Interviewer: The target is a DUF86 domain-containing protein from Bacteroidales: MKDDRPYIDHILQAITKIRKYTENLTREEFENDELIQDAVIRNIEIIGEATKNLSKEFRKIHSNVPWRAMSGMRDKLIHDYVGIDFDVVWETIKEDMPILEDALKDL

The starting design is a nanobody: QVQLVESGGGLVQAGGSLTLSCVASGRNFRLYNMGWFRQAPGKEREFVAAIRSLSGRTNYADSVKGRFTISRDDAKNTVYLQMNSLKPEETAVYYCAATPILGHQMTPSTVDYWGQGTQVTVSS

Computed backbone of the complex, before any changes:
Amino acid sequence: MKDDRPYIDHILQAITKIRKYTENLTREEFENDELIQDAVIRNIEIIGEATKNLSKEFRKIHSNVPWRAMSGMRDKLIHDYVGIDFDVVWETIKEDMPILEDALKDL
Amino acid sequence: QVQLVESGGGLVQAGGSLTLSCVASGRNFRLYNMGWFRQAPGKEREFVAAIRSLSGRTNYADSVKGRFTISRDDAKNTVYLQMNSLKPEETAVYYCAATPILGHQMTPSTVDYWGQGTQVTVSS
């Protein structure tokens, strides 16, 4: 049986890093800090990739978790040719990530 | 799978008030931003109001601002729409809607779960 726990742990670690990197910033400071932006983007990619590696059975058992939104988050929030949608990224970090983290810890 | 069940619809005189409720079944209600849409006969389903899970931040269609109030009670898995000063043109089927967190604006294409709808009729 495939072990899904390491992927959940990777997702939780990535969320923790995103929250830590941004916890003392204003939105304006985030928009002006390309190093933090790159670090956040990298961890969003880790979340998406780890989500894709979860078994279909595990995702079905926990179907209330937004697995599809998690795996597609990078593409939705960041466009290579247009740039970062800062309104949506900031909102995702500050409002959605804490809720997602809590939900995943209960798994 | 989330199931949404609306209640509170009915007949009301113009200028009157109604409160709609929507109870969500399933786990992790807090993983969803909630909202209301409405659809009048022969018209497209249109956005009415939305409320975010953690912040409780609300967003309203311009036509209902100041008259409608959306709220949520996470302990009861329930979202409410208080409708005051109702107008005959607000006669419609009202739908509860859920969009997962991590999403953008609540639109008909971004909603993952719809309720069955509840009829609101405003007589002149």

How does it sit?

Designer: All structures and binding outcomes here are computed predictions, not measurements. Numbering runs sequentially along each chain, not by an antibody scheme. The nanobody's Leu31 in CDR1, with Ile101 and Leu102 in CDR3, covers a largely hydrophobic target surface including Pro66, Met70, Met73 and Ile99. In CDR2, Arg52 and Arg57 pair with the target's Glu91 and Glu95.

Interviewer: What about swapping the nanobody's glycine 26 to phenylalanine, isoleucine 101 to phenylalanine, leucine 102 to methionine and glycine 103 to alanine?

Designer: That is a large predicted loss, with no reliable pose. Ile101 originally nestles against the target's Ile99 and Leu100. A ring might crowd them, but no swap is isolated.

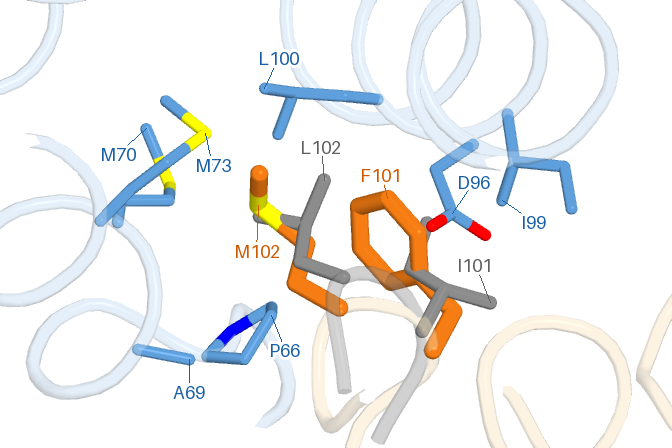
Leucine 102 to methionine and isoleucine 101 to phenylalanine near Met73 and Ile99, with old side chains gray, new ones orange and target residues blue. Throughout, dashed lines are the polar contacts of just the one model drawn; some don't hold up in repeat predictions, and the text doesn't count them.

Interviewer: Leucine 31 to asparagine, leucine 54 to methionine, proline 100 to arginine and isoleucine 101 to valine?

Designer: These are expected to hurt badly, and the pose becomes uncertain. Polar groups replacing Leu31 and Pro100 plausibly suit the target's nonpolar Pro66 poorly.

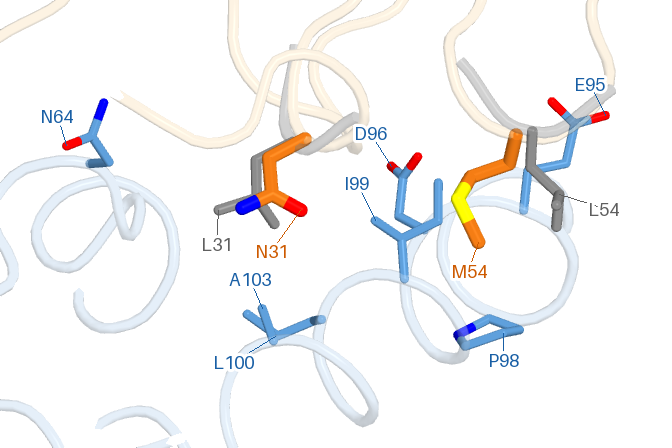
Leucine 31 to asparagine and leucine 54 to methionine, laid onto the earlier pose near the target's Pro98 and Ile99.

Interviewer: Leucine 102 to tyrosine alone?

Designer: The predicted effect is strongly negative, leaving no trustworthy pose. Leucine fits against the target's Ala69, Met70 and Met73, where burying tyrosine's hydroxyl may be costly.

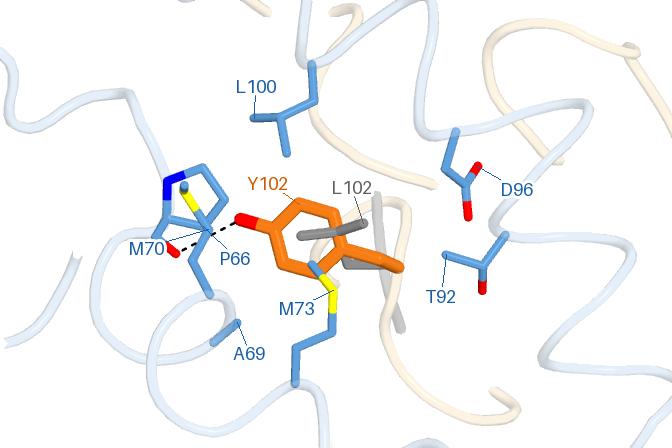
Leucine 102 to tyrosine near the target's Ala69, Met70 and Met73.

Interviewer: That swap with arginine 27 to histidine, leucine 54 to asparagine and proline 100 to tryptophan?

Designer: Another large predicted loss without a dependable pose. Tyr102 could account for it alone, so we learn little about the others.

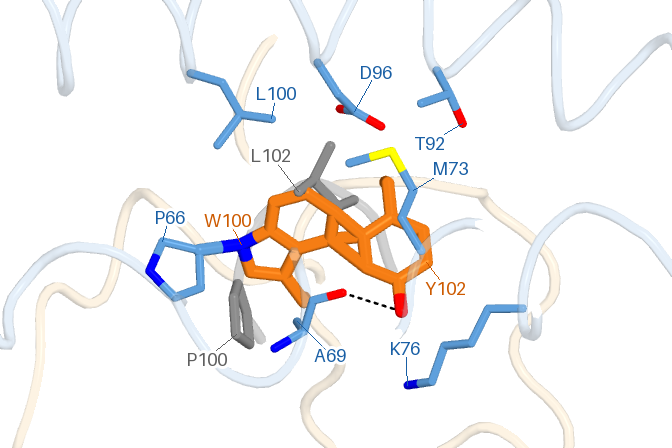
Leucine 102 to tyrosine and proline 100 to tryptophan near the target's Pro66 and Met73.

Interviewer: Arginine 27 to histidine, leucine 31 to isoleucine, leucine 54 to phenylalanine and glycine 103 to leucine?

Designer: The predicted effect is neutral. CDR1 loses hydrogen bonds to the target's Asn64 and packing against its Ile99. Perhaps compensating, Leu103 reaches the target's Ala69, and His104 hydrogen-bonds to its Glu91 and Thr92. The starting design remains the running best.

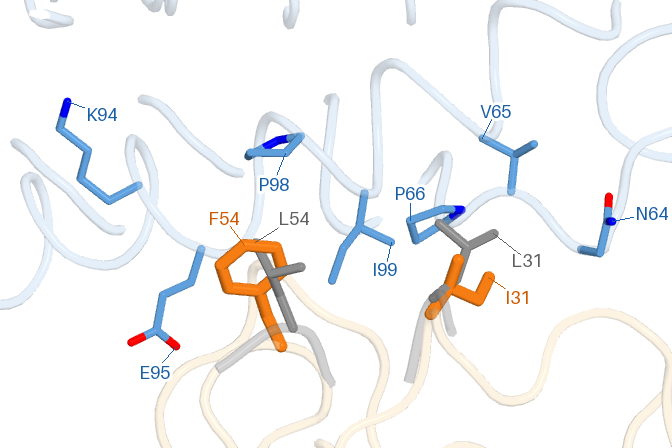
Leucine 31 to isoleucine and leucine 54 to phenylalanine near the target's Val65 and Pro98.

Interviewer: Arginine 52 to tyrosine?

Designer: This is predicted to impair binding. Arginine forms salt bridges with the target's Glu91, Glu95 and Asp96, whereas tyrosine only grazes Glu91. That acidic cluster apparently needs a positive partner.

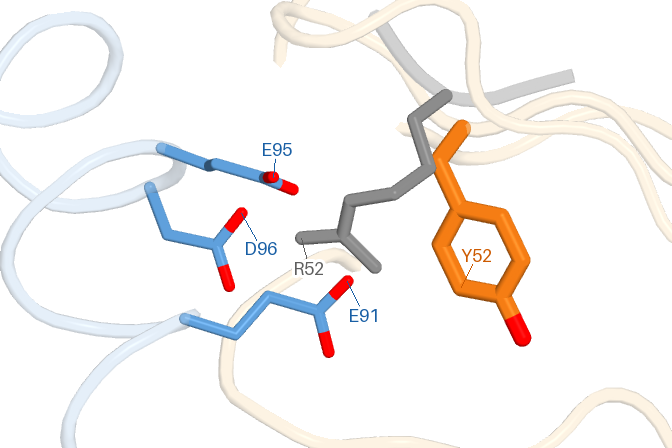
Arginine 52 to tyrosine beside the target's Glu91, Glu95 and Asp96.

Interviewer: Tyrosine 32 to threonine, isoleucine 101 to proline, leucine 102 to alanine and histidine 104 to tyrosine?

Designer: A large predicted loss, with no settled pose. All replace contacting residues, and alanine probably leaves the space beside the target's Met73 unfilled.

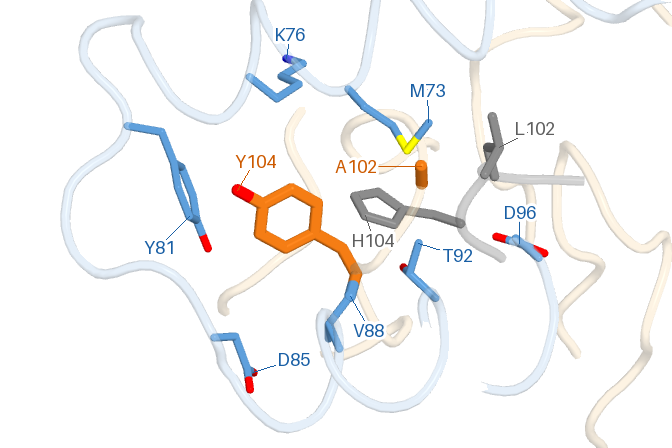
Leucine 102 to alanine and histidine 104 to tyrosine near the target's Met73 and Val88.

Interviewer: Asparagine 28 to histidine and leucine 102 to methionine?

Designer: The predicted effect is negative. His28 leans on the target's Asn64, and Met102 keeps leucine's contacts while adding the target's Leu100. The contacts don't explain this loss.

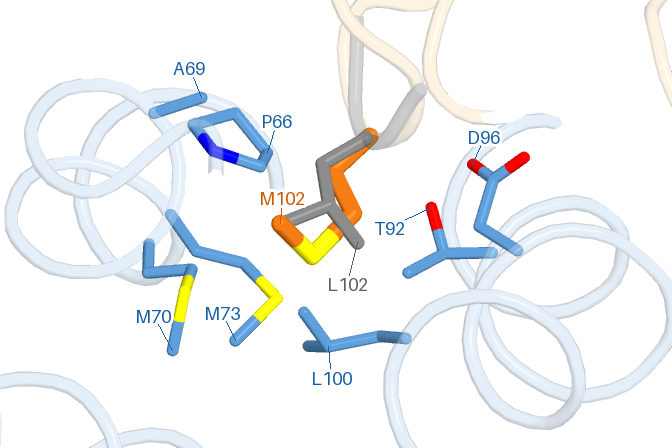
Leucine 102 to methionine near the target's Met70, Met73 and Leu100.

Interviewer: Arginine 52 to lysine, leucine 54 to glycine, leucine 102 to methionine and glutamine 105 to arginine?

Designer: Together they are predicted to improve binding, becoming the running best. Lys52 preserves the salt bridges, and Arg105 adds one to the target's Glu91. Met102 reaches the target's Pro66, while Gly54 gives up packing around its Pro98. No single swap can take the credit.

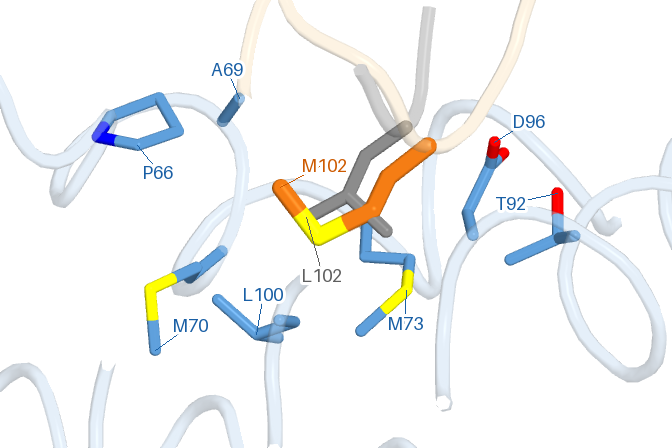
Leucine 102 to methionine near the target's Pro66, Ala69 and Met73.

Interviewer: From there, methionine 106 to phenylalanine and serine 109 to aspartate?

Designer: Predicted binding is essentially unchanged, so neither is kept. These CDR3 positions make no lasting target contact before or after.

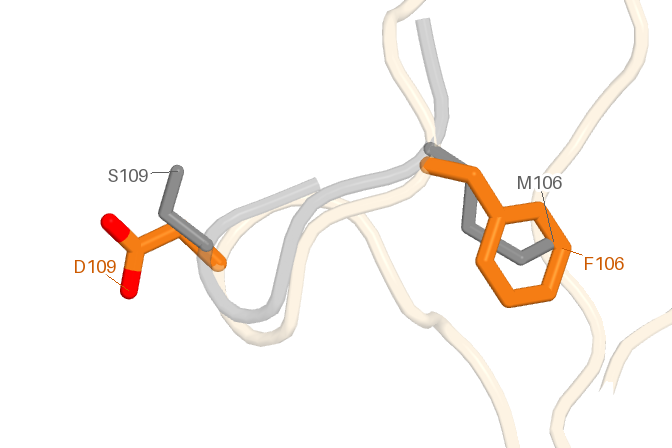
Methionine 106 to phenylalanine and serine 109 to aspartate, with no target residue close enough to draw.

Interviewer: Glycine 54 to asparagine and arginine 57 to asparagine?

Designer: They are expected to hurt greatly. Asn54 gains packing, but neutral Asn57 cannot keep arginine's salt bridges to the target's Glu91 and Glu95. Lys52 also loses its bridges to Glu95 and Asp96 there. Weakened charge pairing is the likely cause.

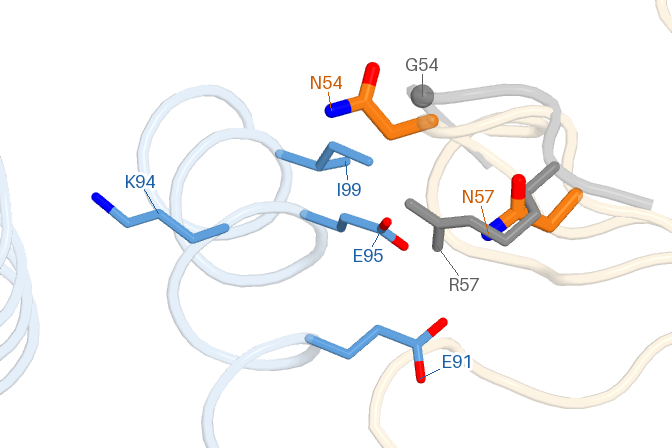
Glycine 54 to asparagine and arginine 57 to asparagine near the target's Glu91 and Glu95.

Interviewer: Asparagine 28 to threonine, leucine 31 to phenylalanine, glycine 103 to aspartate and arginine 105 to glutamine?

Designer: A predicted loss. Asp103 pairs with the target's Lys76, but the bridge from position 105 disappears. Phe31 trades the target's Leu100 for Asn64, and Tyr32 loses its hydrogen bond, suggesting a disturbed CDR1 fit.

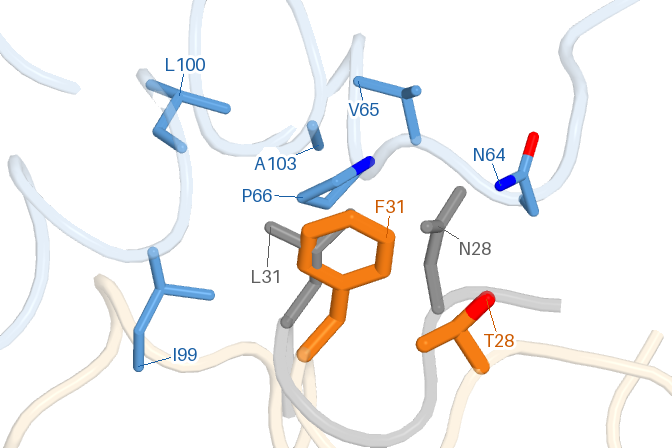
Leucine 31 to phenylalanine and asparagine 28 to threonine near the target's Asn64 and Ile99.

Interviewer: Tyrosine 32 to glycine and tyrosine 113 to leucine?

Designer: The pair is predicted to impair binding severely. Tyr32's hydrogen bond to the target's Asn64 backbone vanishes, and Leu31 leaves the target's Val65, Pro66 and Ile99. Tyr113 only brushes the target, so I suspect Tyr32 braces CDR1.

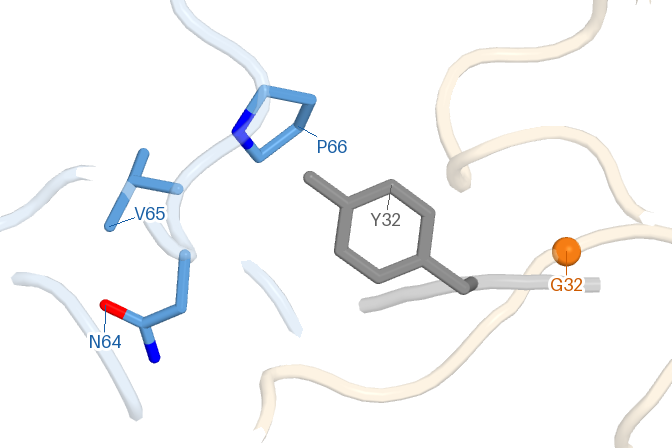
Tyrosine 32 to glycine beside the target's Asn64, Val65 and Pro66.

Interviewer: Arginine 105 to histidine?

Designer: The predicted effect is negligible, and arginine stays. Histidine drops the salt bridge to the target's Glu91, so that bridge seems dispensable, perhaps because Lys52 and Arg57 already engage it.

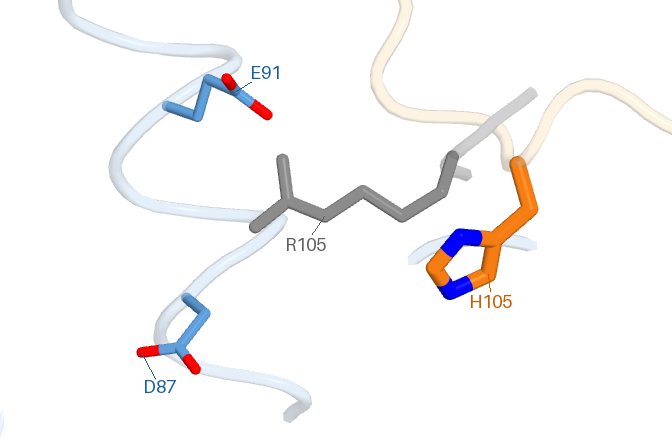
Arginine 105 to histidine near the target's Asp87 and Glu91.

Interviewer: Leucine 31 to phenylalanine, tyrosine 32 to valine, arginine 57 to glycine and isoleucine 101 to threonine?

Designer: The predicted effect is sharply negative, with no credible pose. This removes Tyr32's hydroxyl and Arg57's charge while putting a polar group beside the target's Ile99. Any could contribute.

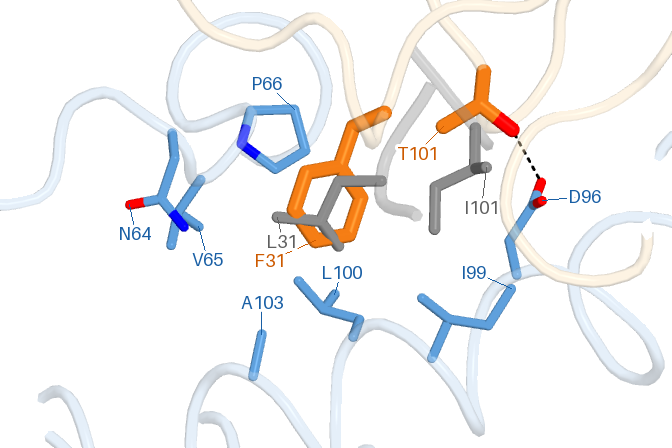
Leucine 31 to phenylalanine and isoleucine 101 to threonine near the target's Ile99 and Leu100.

Interviewer: Glycine 103 to serine?

Designer: A predicted gain, and the new running best. Glycine only skims the target and serine makes no stable contact, so the effect looks indirect, perhaps through a less flexible CDR3. His104 gains a hydrogen bond to the target's Glu91 and Tyr32 meets its Pro66, although packing on its Met73 and Lys76 is lost.

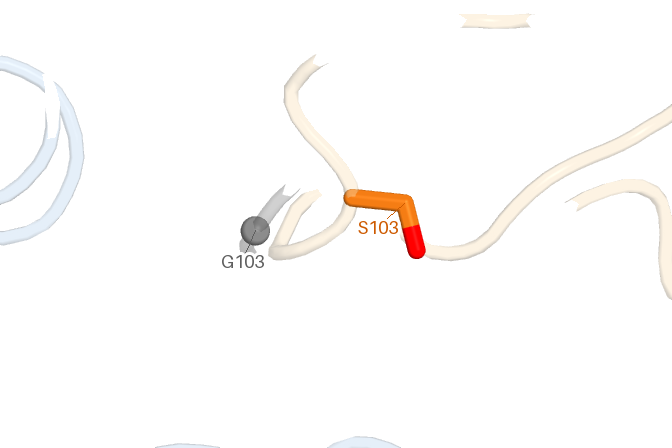
Glycine 103 to serine, with the old binder laid onto the new pose and no target residue close enough to draw.

Interviewer: Asparagine 28 to threonine and proline 100 to glycine?

Designer: These are expected to hurt. Glycine loses most of proline's packing against the target's Pro66 and Ala69, and may loosen CDR3. Thr28 meets the target's Asn64 and new backbone bonds reach its Arg68, but other CDR1 contacts slip.

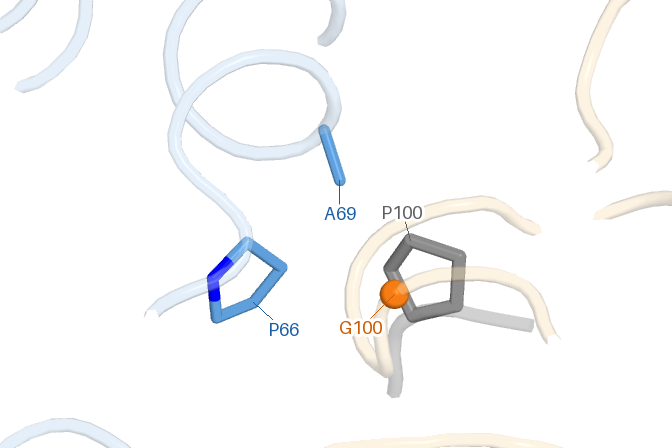
Proline 100 to glycine beside the target's Pro66 and Ala69.

Interviewer: Asparagine 28 to histidine and methionine 102 to phenylalanine?

Designer: The predicted effect is positive, and both are kept. His28 packs against the target's Asn64 and Val65, which asparagine only brushes. Phe102 retains the target's Ala69 and Met70 and adds Met73, Asp96 and Leu100. Tyrosine's earlier loss may therefore reflect its hydroxyl more than its size, though the surrounding sequence differs and His28 may contribute here.

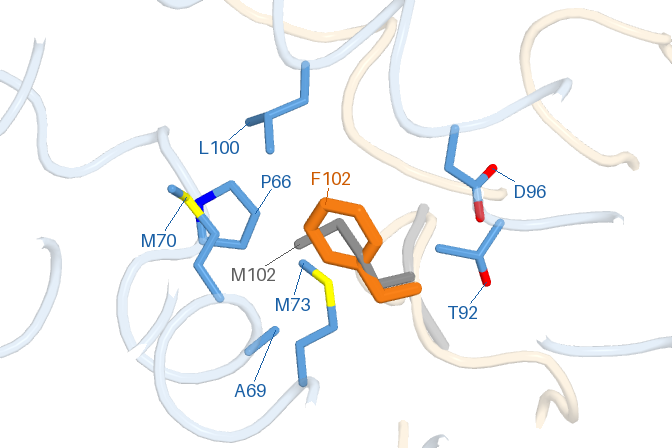
Methionine 102 to phenylalanine near the target's Met70, Met73 and Leu100.

Interviewer: Which design is best overall?

Designer: That one, a large predicted gain over the start, with a confidently modelled interface: QVQLVESGGGLVQAGGSLTLSCVASGRHFRLYNMGWFRQAPGKEREFVAAIKSGSGRTNYADSVKGRFTISRDDAKNTVYLQMNSLKPEETAVYYCAATPIFSHRMTPSTVDYWGQGTQVTVSS

It carries His28, Lys52, Gly54, Phe102, Ser103 and Arg105. Ser103 now hydrogen-bonds to the target's Lys76.

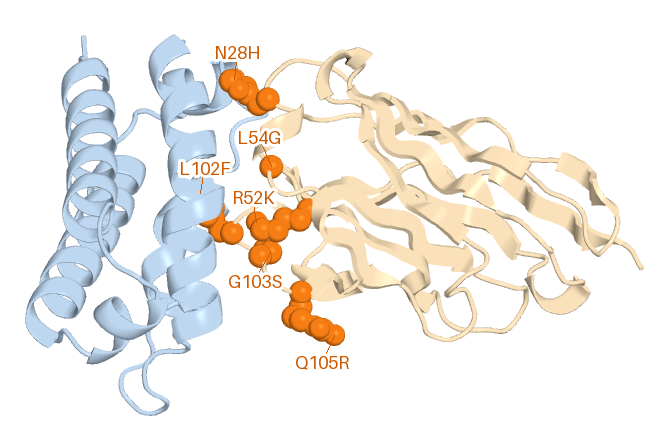
The final complex, with the target pale blue, the binder pale orange and side chains that differ from the start as orange spheres.

Interviewer: What does this target want from a binder?

Designer: The predictions favor nonpolar side chains on its hydrophobic surface: the binder's Leu31, Pro100 and Ile101, with phenylalanine at 102. They favor positive charges at binder positions 52 and 57, facing the target's Glu91, Glu95 and Asp96. At the edges, they favor Tyr32 bonding to the target's Asn64 backbone, and serine over glycine at 103. They argue against tyrosine at 102, neutralizing 52 or 57, and shrinking Tyr32 or Pro100, although several of those lessons rest on combined swaps.